# Nanobody design against a bacterial DUF4124 protein

A loop tryptophan is the most distinctive residue of this site on the target, a bacterial DUF4124 domain-containing protein. The starting nanobody surrounds it with framework and CDR side chains, and also reaches a glutamate and a pair of arginines on the target's helices.

Target sequence: MKAIVIASVLVTASTAQAATIYLCKAYNGATFWSQAHCSKHNALIDRIEQVADVPWDQQVQQAEQAKAARSRQSQSVDAESSRAARCAHLVAERNTIEGRYTNWQWQPPEVINPDQQRMRALRGELAANRCATQ

Starting nanobody: EVQLVESGGGLVQPGGSLRLSCAASGFTVGDYTMAWYRQAPGKGRELVAGIFSSGSTYYADSVKGRFTISRDNAKNTLYLQMNSLRPEDTAVYYCAALDGVPLSEDSFEHWGQGTLVTVSS

Predicted complex (target, then binder):
């Protein structure tokens, strides 16, 4: 009778060790990832990434993914800032036009007609930019 | 289809309070100039209060300090809080909407049916 030895696989929780890798920029403008500080390659540091301690090709892949994620987040913040700036300008223009009619004041036709045309356009632009109207 | 429906009118004693509501559909109240007008029996329609798309307000001199116009954009509703009511406030109250700047009552494009407010001892 052959005894079946069941090997218990101990699942050890590995503490993920961070590896620091460098995106180097050579004098000629070429970029490359390095495990060593860029000064050992006579290059400037363009980026530093911390990645899991895995084989080199996976370290580079993780670093490129992290770089891409940061670029997407930065682009999203810039787009929101630009929309906010457009909204502030549109709201200021609306308030300037409405300010001419404080106290329900009559204006001559050469003021009223452009103001009405612009106010109706502004409503469309405020909506298109999802500006707060309150 | 744009609709304005007023409510909250009724009979009240002098010194009393009422709140009028104007439920809007087919547009967003925050995007329009909104106003309350009133018409007493045998008289012309007169402006009571207005609110611009910016939120800036206007009041007729006869109601300043007693009436408050407001809006709730989440409920798409315009309000008129009327305090310290007087017999001369007796009128049909109308809600009105304009896409633009106020020129006169002729500029308003949409009107409600009106709600009657009677102030009588």
């Amino acid at each position: 009778m052959k005894a079946i030895v069941i090997a218990s696989v101990l699942v050890t929780a590995s503490t993920a060790q961070a590896a620091t890798i460098y995106l180097c920029k050579a004098y000629n403008g070429a970029t490359f990832w390095s495990q060593a500080h860029c000064s050992k390659h006579n290059a400037l540091i363009d980026r530093i990434e911390q990645v899991a301690d895995v084989p080199w090709d996976q370290q580079v892949q993780q670093a490129e993914q992290a770089k891409a994620a940061r670029s997407r987040q930065s682009q999203s913040v810039d787009a929101e800032s630009s929309r906010a700036a457009r909204c502030a300008h549109l709201v200021a223009e609306r308030n300037t036009i409405e300010g001419r009619y404080t106290n329900w004041q009559w204006q001559p036709p050469e003021v009223i007609n452009p103001d009405q045309q612009r106010m109706r356009a502004l409503r469309g632009e405020l909506a298109a930019n999802r500006c707060a109207t309150q | 289809e744009v609709q304005l429906v007023e409510s909250g009118g009724g009979l009240v004693q002098p010194g009393g309070s009422l709140r009028l509501s104007c439920a809007a559909s087919g547009f967003t109240v925050g995007d329009y100039t909104m106003a309350w007008y009133r018409q007493a029996p045998g008289k012309g329609r007169e402006l009571v209060a207005g609110i611009f798309s910016s939120g800036s307000t206007y009041y007729a001199d006869s109601v300043k300090g007693r009436f408050t116009i407001s809006r709730d954009n989440a409920k798409n509703t315009l309000y008129l809080q009327m305090n310290s009511l007087r017999p001369e406030d007796t009128a049909v109250y109308y809600c009105a909407a304009l896409d633009g700047v106020p020129l006169s009552e002729d500029s308003f494009e949409h009107w409600g049916q009106g709600t009657l407010v009677t102030v009588s001892s």

All structures and binding effects described here are computed, and none has been measured. Numbering is sequential along each chain and follows no antibody scheme. Each step alters the parent sequence, meaning the best design so far.

## CDR2 and the tryptophan loop

Step 1 makes the binder changes Y58→H and L98→K. Y58 in CDR2 rests against target N103 and W104, while L98 in CDR3 only grazes target Q116 and R120. The pair is predicted to be tolerated, without a gain, so the parent sequence stays. Histidine keeps the tyrosine's contacts, suggesting that a smaller ring can serve here, while the lysine brings a positive charge near target R120.

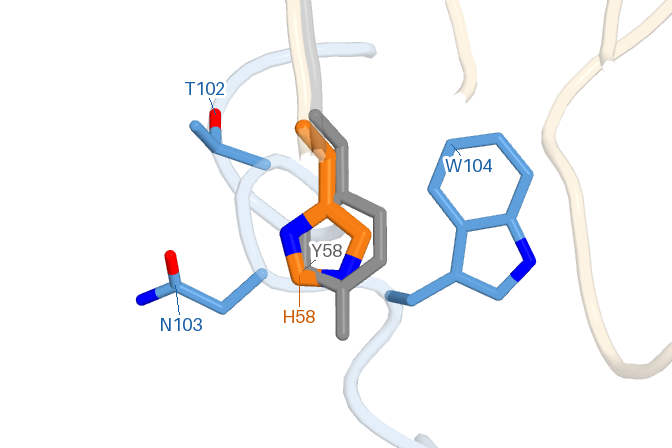
Y58→H beside target T102, N103 and W104, with the old side chain gray, the new one orange and the target's residues blue. In every panel, a dashed line is a polar contact in that particular model; only those that persist from model to model count as bonds in the text.

Step 2 combines F52→H with Y58→H. Binder F52 lies against target E98, Y101 and W104, and Y58 against target N103 and W104. Predicted affinity decreases, and the pair is dropped. The binder cannot be placed reliably, so there are no new contacts to read. Since H58 is tolerated in step 1, suspicion falls on the loss of the nonpolar phenyl ring.

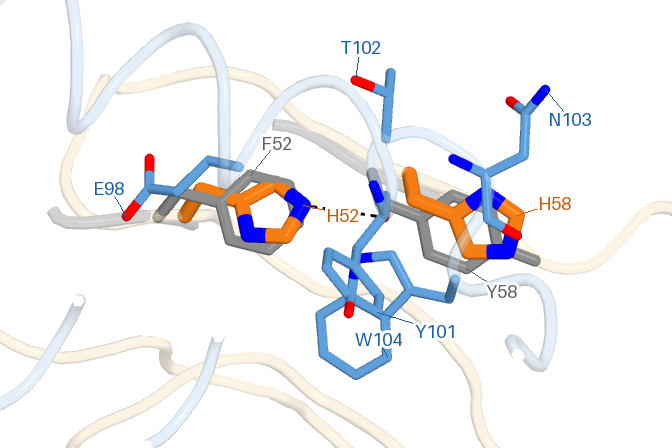
F52→H and Y58→H with target E98, Y101, N103 and W104.

Step 3 pairs Y58→H with L103→R in CDR3. The tyrosine touches target N103 and W104, and the leucine target I112. This combination is predicted to be advantageous, and both changes enter the parent sequence. The new residues keep the same partners, while binder T33 now meets target W104 and binder D99 settles against target R120. A subtly closer fit may be responsible, but neither change can be credited alone.

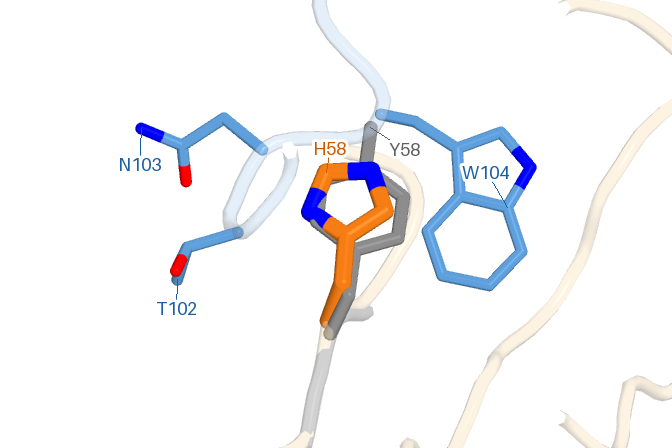
Y58→H next to target T102, N103 and W104.

Step 4 introduces S56→T in CDR2 and E105→A in CDR3, where neither old residue has a lasting target contact. Predicted affinity increases, and both are carried forward. T56 leans on target T102, while A105 has no steady partner. Binder A35 replaces T33 against target W104, binder S53 gains a hydrogen bond to target R94, and binder D99 loses its backbone bond to target Q116. Threonine's extra methyl group may improve the fit, though removing the glutamate could also matter.

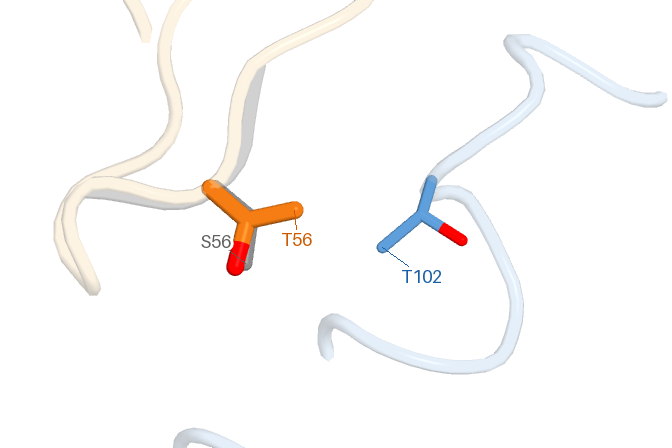
S56→T beside target T102.

## CDR3 and the arginine-bearing helix

Step 5 changes neighbors in CDR3, F108→L and E109→D. F108 touches target W104, and E109 forms a salt bridge with target R120. The result is predicted to be advantageous and becomes the parent sequence. Both old contacts disappear: L108 merely brushes target R120, and D109 has no stable partner. Binder D99 also loses some contact with that arginine. However, binder T33 and L98 now press on target W104, so the smaller side chains may let the tryptophan seat differently.

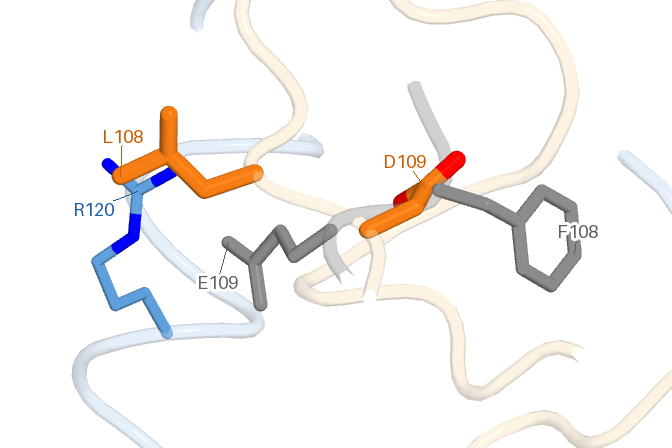
F108→L and E109→D near target R120, with the old binder laid onto the new pose.

Step 6 tests S53→W and V101→W. Binder S53 touches target R94 and hydrogen-bonds to target E98. Binder V101 sits among target Y101, I112, D115 and Q116, with a backbone bond to the last. Predicted affinity decreases sharply, and neither change is kept. No dependable model of the complex emerges. Tryptophan is plausibly too bulky for one or both positions.

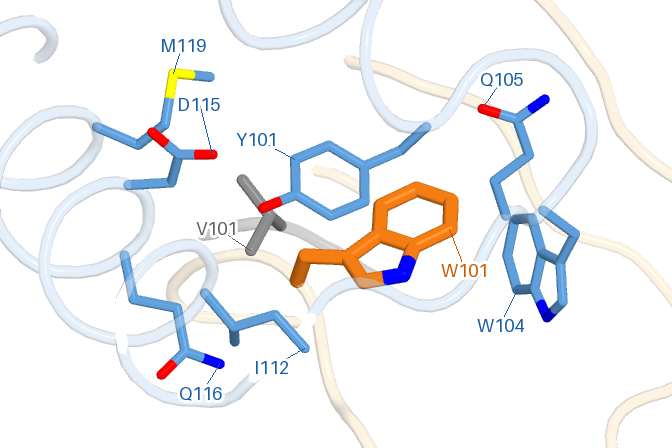
V101→W among target Y101, I112, D115, Q116 and M119.

Step 7 makes H58→N and D99→E. In the parent sequence, H58 bonds to the backbone of target T102 and touches target N103 and W104. D99 bonds to target Q116 and forms salt bridges with target R120 and R123. The pair is predicted to be damaging and is set aside. N58 bonds to the backbone of target N103 instead, and binder T33 and A35 leave target W104. E99 keeps the R123 bridge but loses the R120 bridge and Q116 bond, suggesting that the acid's length matters as well as its charge.

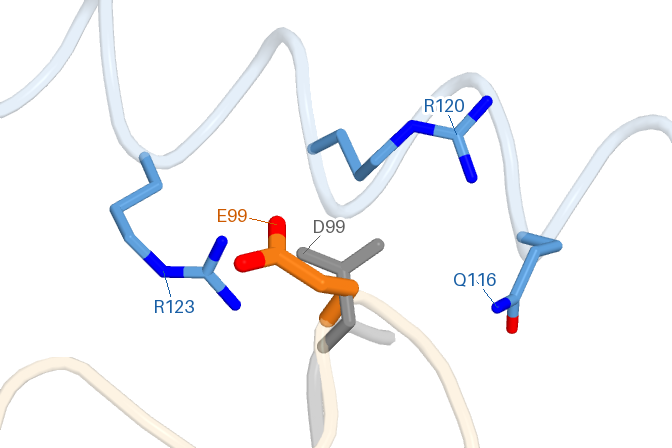
D99→E facing target Q116, R120 and R123.

## The helical glutamate and the edges of the site

Step 8 brings in T33→N and S54→G. T33 in CDR1 contacts target W104, and S54 in CDR2 bonds to target E98 through both backbone and side chain. A large decrease in predicted affinity leaves the parent sequence in place. Both new residues make only glancing contacts, and binder S53 loses its backbone bond to target E98. Glycine lacks a hydroxyl and adds flexibility, which may loosen the hold on the glutamate, while asparagine gives up the tryptophan contact.

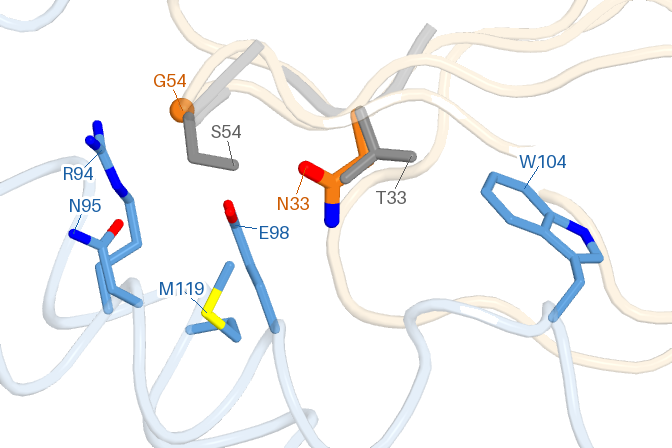
S54→G and T33→N with target R94, E98, W104 and M119.

Step 9 tries G30→D and S104→F. Binder G30 skims target T133, and binder S104 lies against target I112 and Q116. Predicted affinity decreases, so the changes are discarded. D30 hydrogen-bonds to target T133 and F104 meets target W106, but binder R103 loses its own contact with W106, and binder V101 leaves target I112. The large ring may gain its contact by displacing others in CDR3.

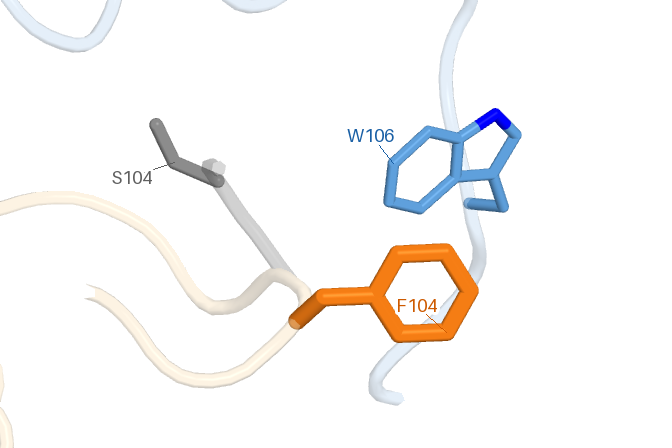
S104→F beside target W106, with the old binder laid onto the new pose.

Step 10 makes S53→N and T57→N in CDR2. S53 engages target R94 and E98, whereas T57 scarcely reaches target T102. Together the changes are predicted to be severely damaging, and they are not retained. N53 still bonds to target E98, and N57 has no persistent contact. Binder D99, V101 and R103 lose links to target Q116, I112 and W106, respectively, but the contacts do not readily explain so large a decline.

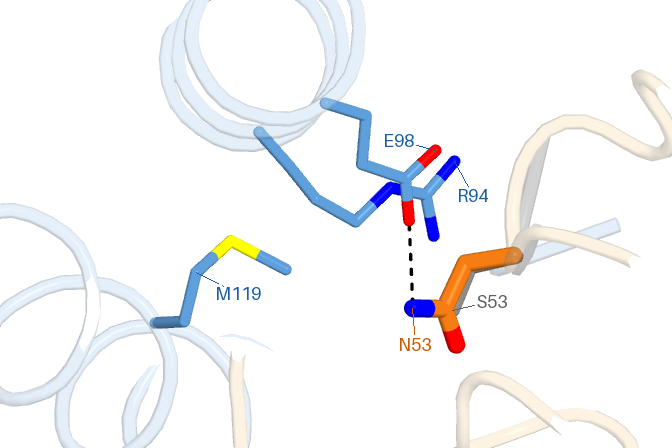
S53→N with target R94, E98 and M119.

## Both flanks of the tryptophan loop

Step 11 combines H58→N with S104→G. Binder H58 spans target T102 to W104, and binder S104 touches target I112 and Q116. Predicted affinity decreases, and the parent sequence stands. The glycine makes no steady contact. As in step 7, N58 bonds to the backbone of target N103, binder T33 and A35 leave target W104, and binder F52 leaves target T102. The repetition suggests that asparagine shifts how the loop is held, although it is never tested alone.

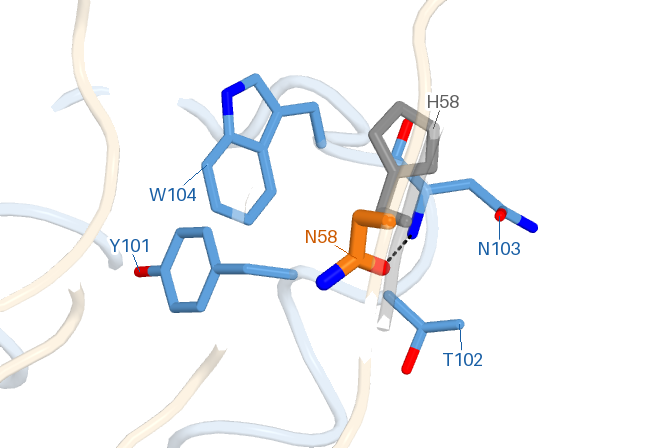
H58→N alongside target Y101, T102, N103 and W104.

Step 12 applies H58→Y and R103→L, restoring the starting residues. H58 contacts target T102 to W104, and R103 now lies along target W104, Q105 and W106. The reversal is predicted to be tolerated, with essentially no change, and the parent sequence is retained. Tyrosine loses the bond to target T102 but keeps the other contacts, and leucine covers the same residues as arginine. In this background, neither that bond nor the positive charge appears essential.

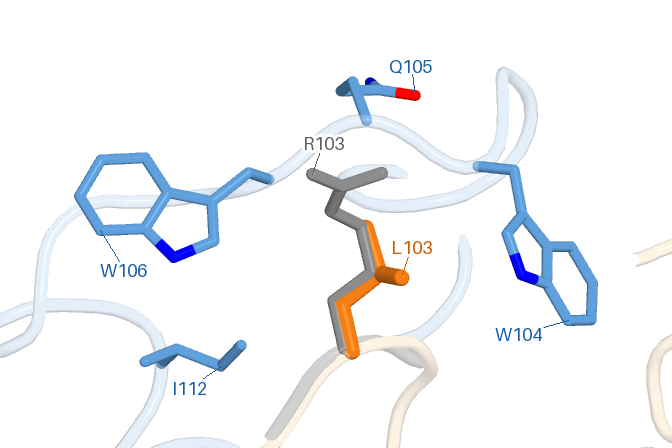
R103→L with target W104, Q105, W106 and I112.

Step 13 tests S54→L and R103→Y. Binder S54 bonds to target E98, and binder R103 covers target W104 to W106. The combination is predicted to be damaging and goes no further. Y103 keeps those loop contacts and adds a bond to the backbone of target W104. L54 touches target N95 but holds E98 only through its backbone. The missing hydroxyl is a plausible cause, though binder V101 and S104 also lose target I112.

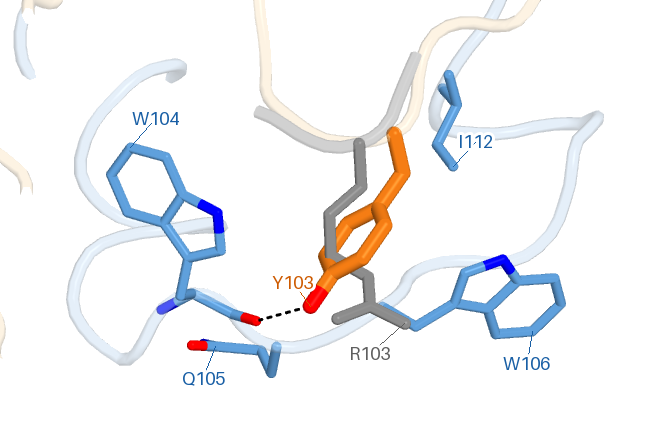
R103→Y with target W104, Q105, W106 and I112.

## The CDR1 rim and the central aromatic patch

Step 14 makes G30→D and Y32→N in CDR1. G30 lightly touches target T133, and Y32 rests on target R123. Predicted affinity decreases, and neither change is adopted. D30 only grazes target Q134, while N32 hydrogen-bonds to target R123. That bond may be a poor substitute for a broad ring against the arginine. Binder S53 also loses its side-chain bond to target E98, and binder T56 leaves target T102.

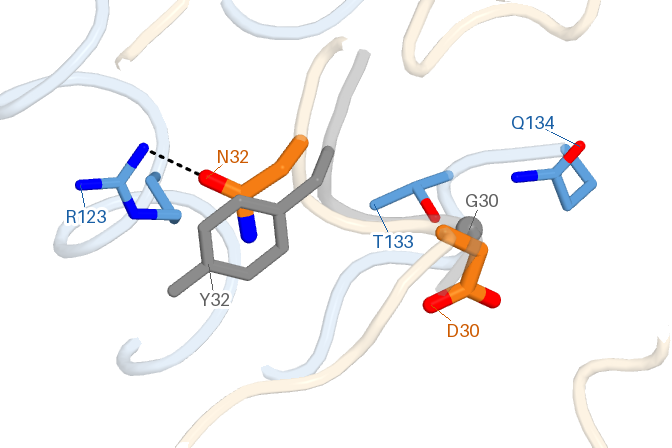
Y32→N and G30→D near target R123, T133 and Q134.

Step 15 pairs F52→G with L108→D. Binder F52 contacts target E98, Y101, T102 and W104, and binder L108 just reaches target R120. The changes are predicted to be highly damaging and are rejected. The bound arrangement is too uncertain to interpret. Removing the ring probably leaves a gap in the central patch, although the added charge may contribute.

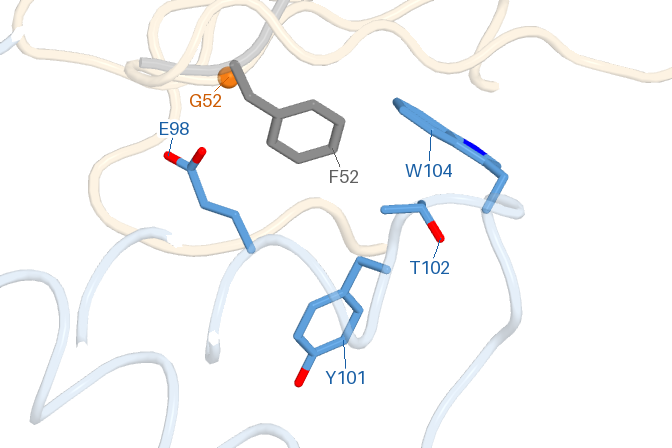
F52→G facing target E98, Y101, T102 and W104.

## The whole interface

The best design is the one from step 5, carrying S56→T, Y58→H, L103→R, E105→A, F108→L and E109→D. Its predicted affinity increases greatly over the start, and its interface is modelled with confidence.

Final nanobody: EVQLVESGGGLVQPGGSLRLSCAASGFTVGDYTMAWYRQAPGKGRELVAGIFSSGTTHYADSVKGRFTISRDNAKNTLYLQMNSLRPEDTAVYYCAALDGVPRSADSLDHWGQGTLVTVSS

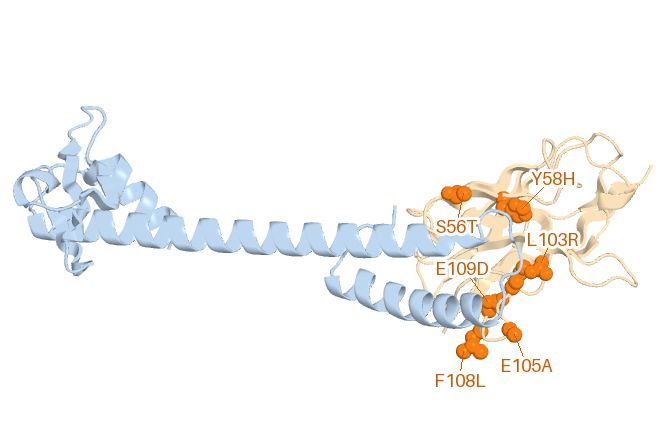
The final complex, with the target pale blue, the binder pale orange and side chains that differ from the start as orange spheres.

The predictions favor a binder that encloses target W104, here with T33, A35, L47, F52, H58, L98, P102 and R103, plus a hydrogen bond from framework Y37. Because changes come in pairs, preferences at single positions remain inferences. Around the loop, they point to phenylalanine at binder position 52, threonine at 33 and 56, histidine or tyrosine at 58, and arginine or leucine at 103.

Against the helices, the predictions favor binder serines at 53 and 54 for target E98, aspartate at 99 for target R120 and R123, and tyrosine at 32 against R123. The compact binder residues V101 and S104 suit the surface at target I112 and Q116. A ring at binder position 108 and a salt bridge from 109 appear dispensable.

The changes to avoid in the binder are those found in pairs predicted to be damaging: added bulk at 53, 54, 101 or 104, glycine at 52, 54 or 104, histidine at 52, asparagine at 32, 33 or 58, and a longer acid at 99. Aspartate at 30 is also suspect, since predicted affinity decreases in both steps that include it.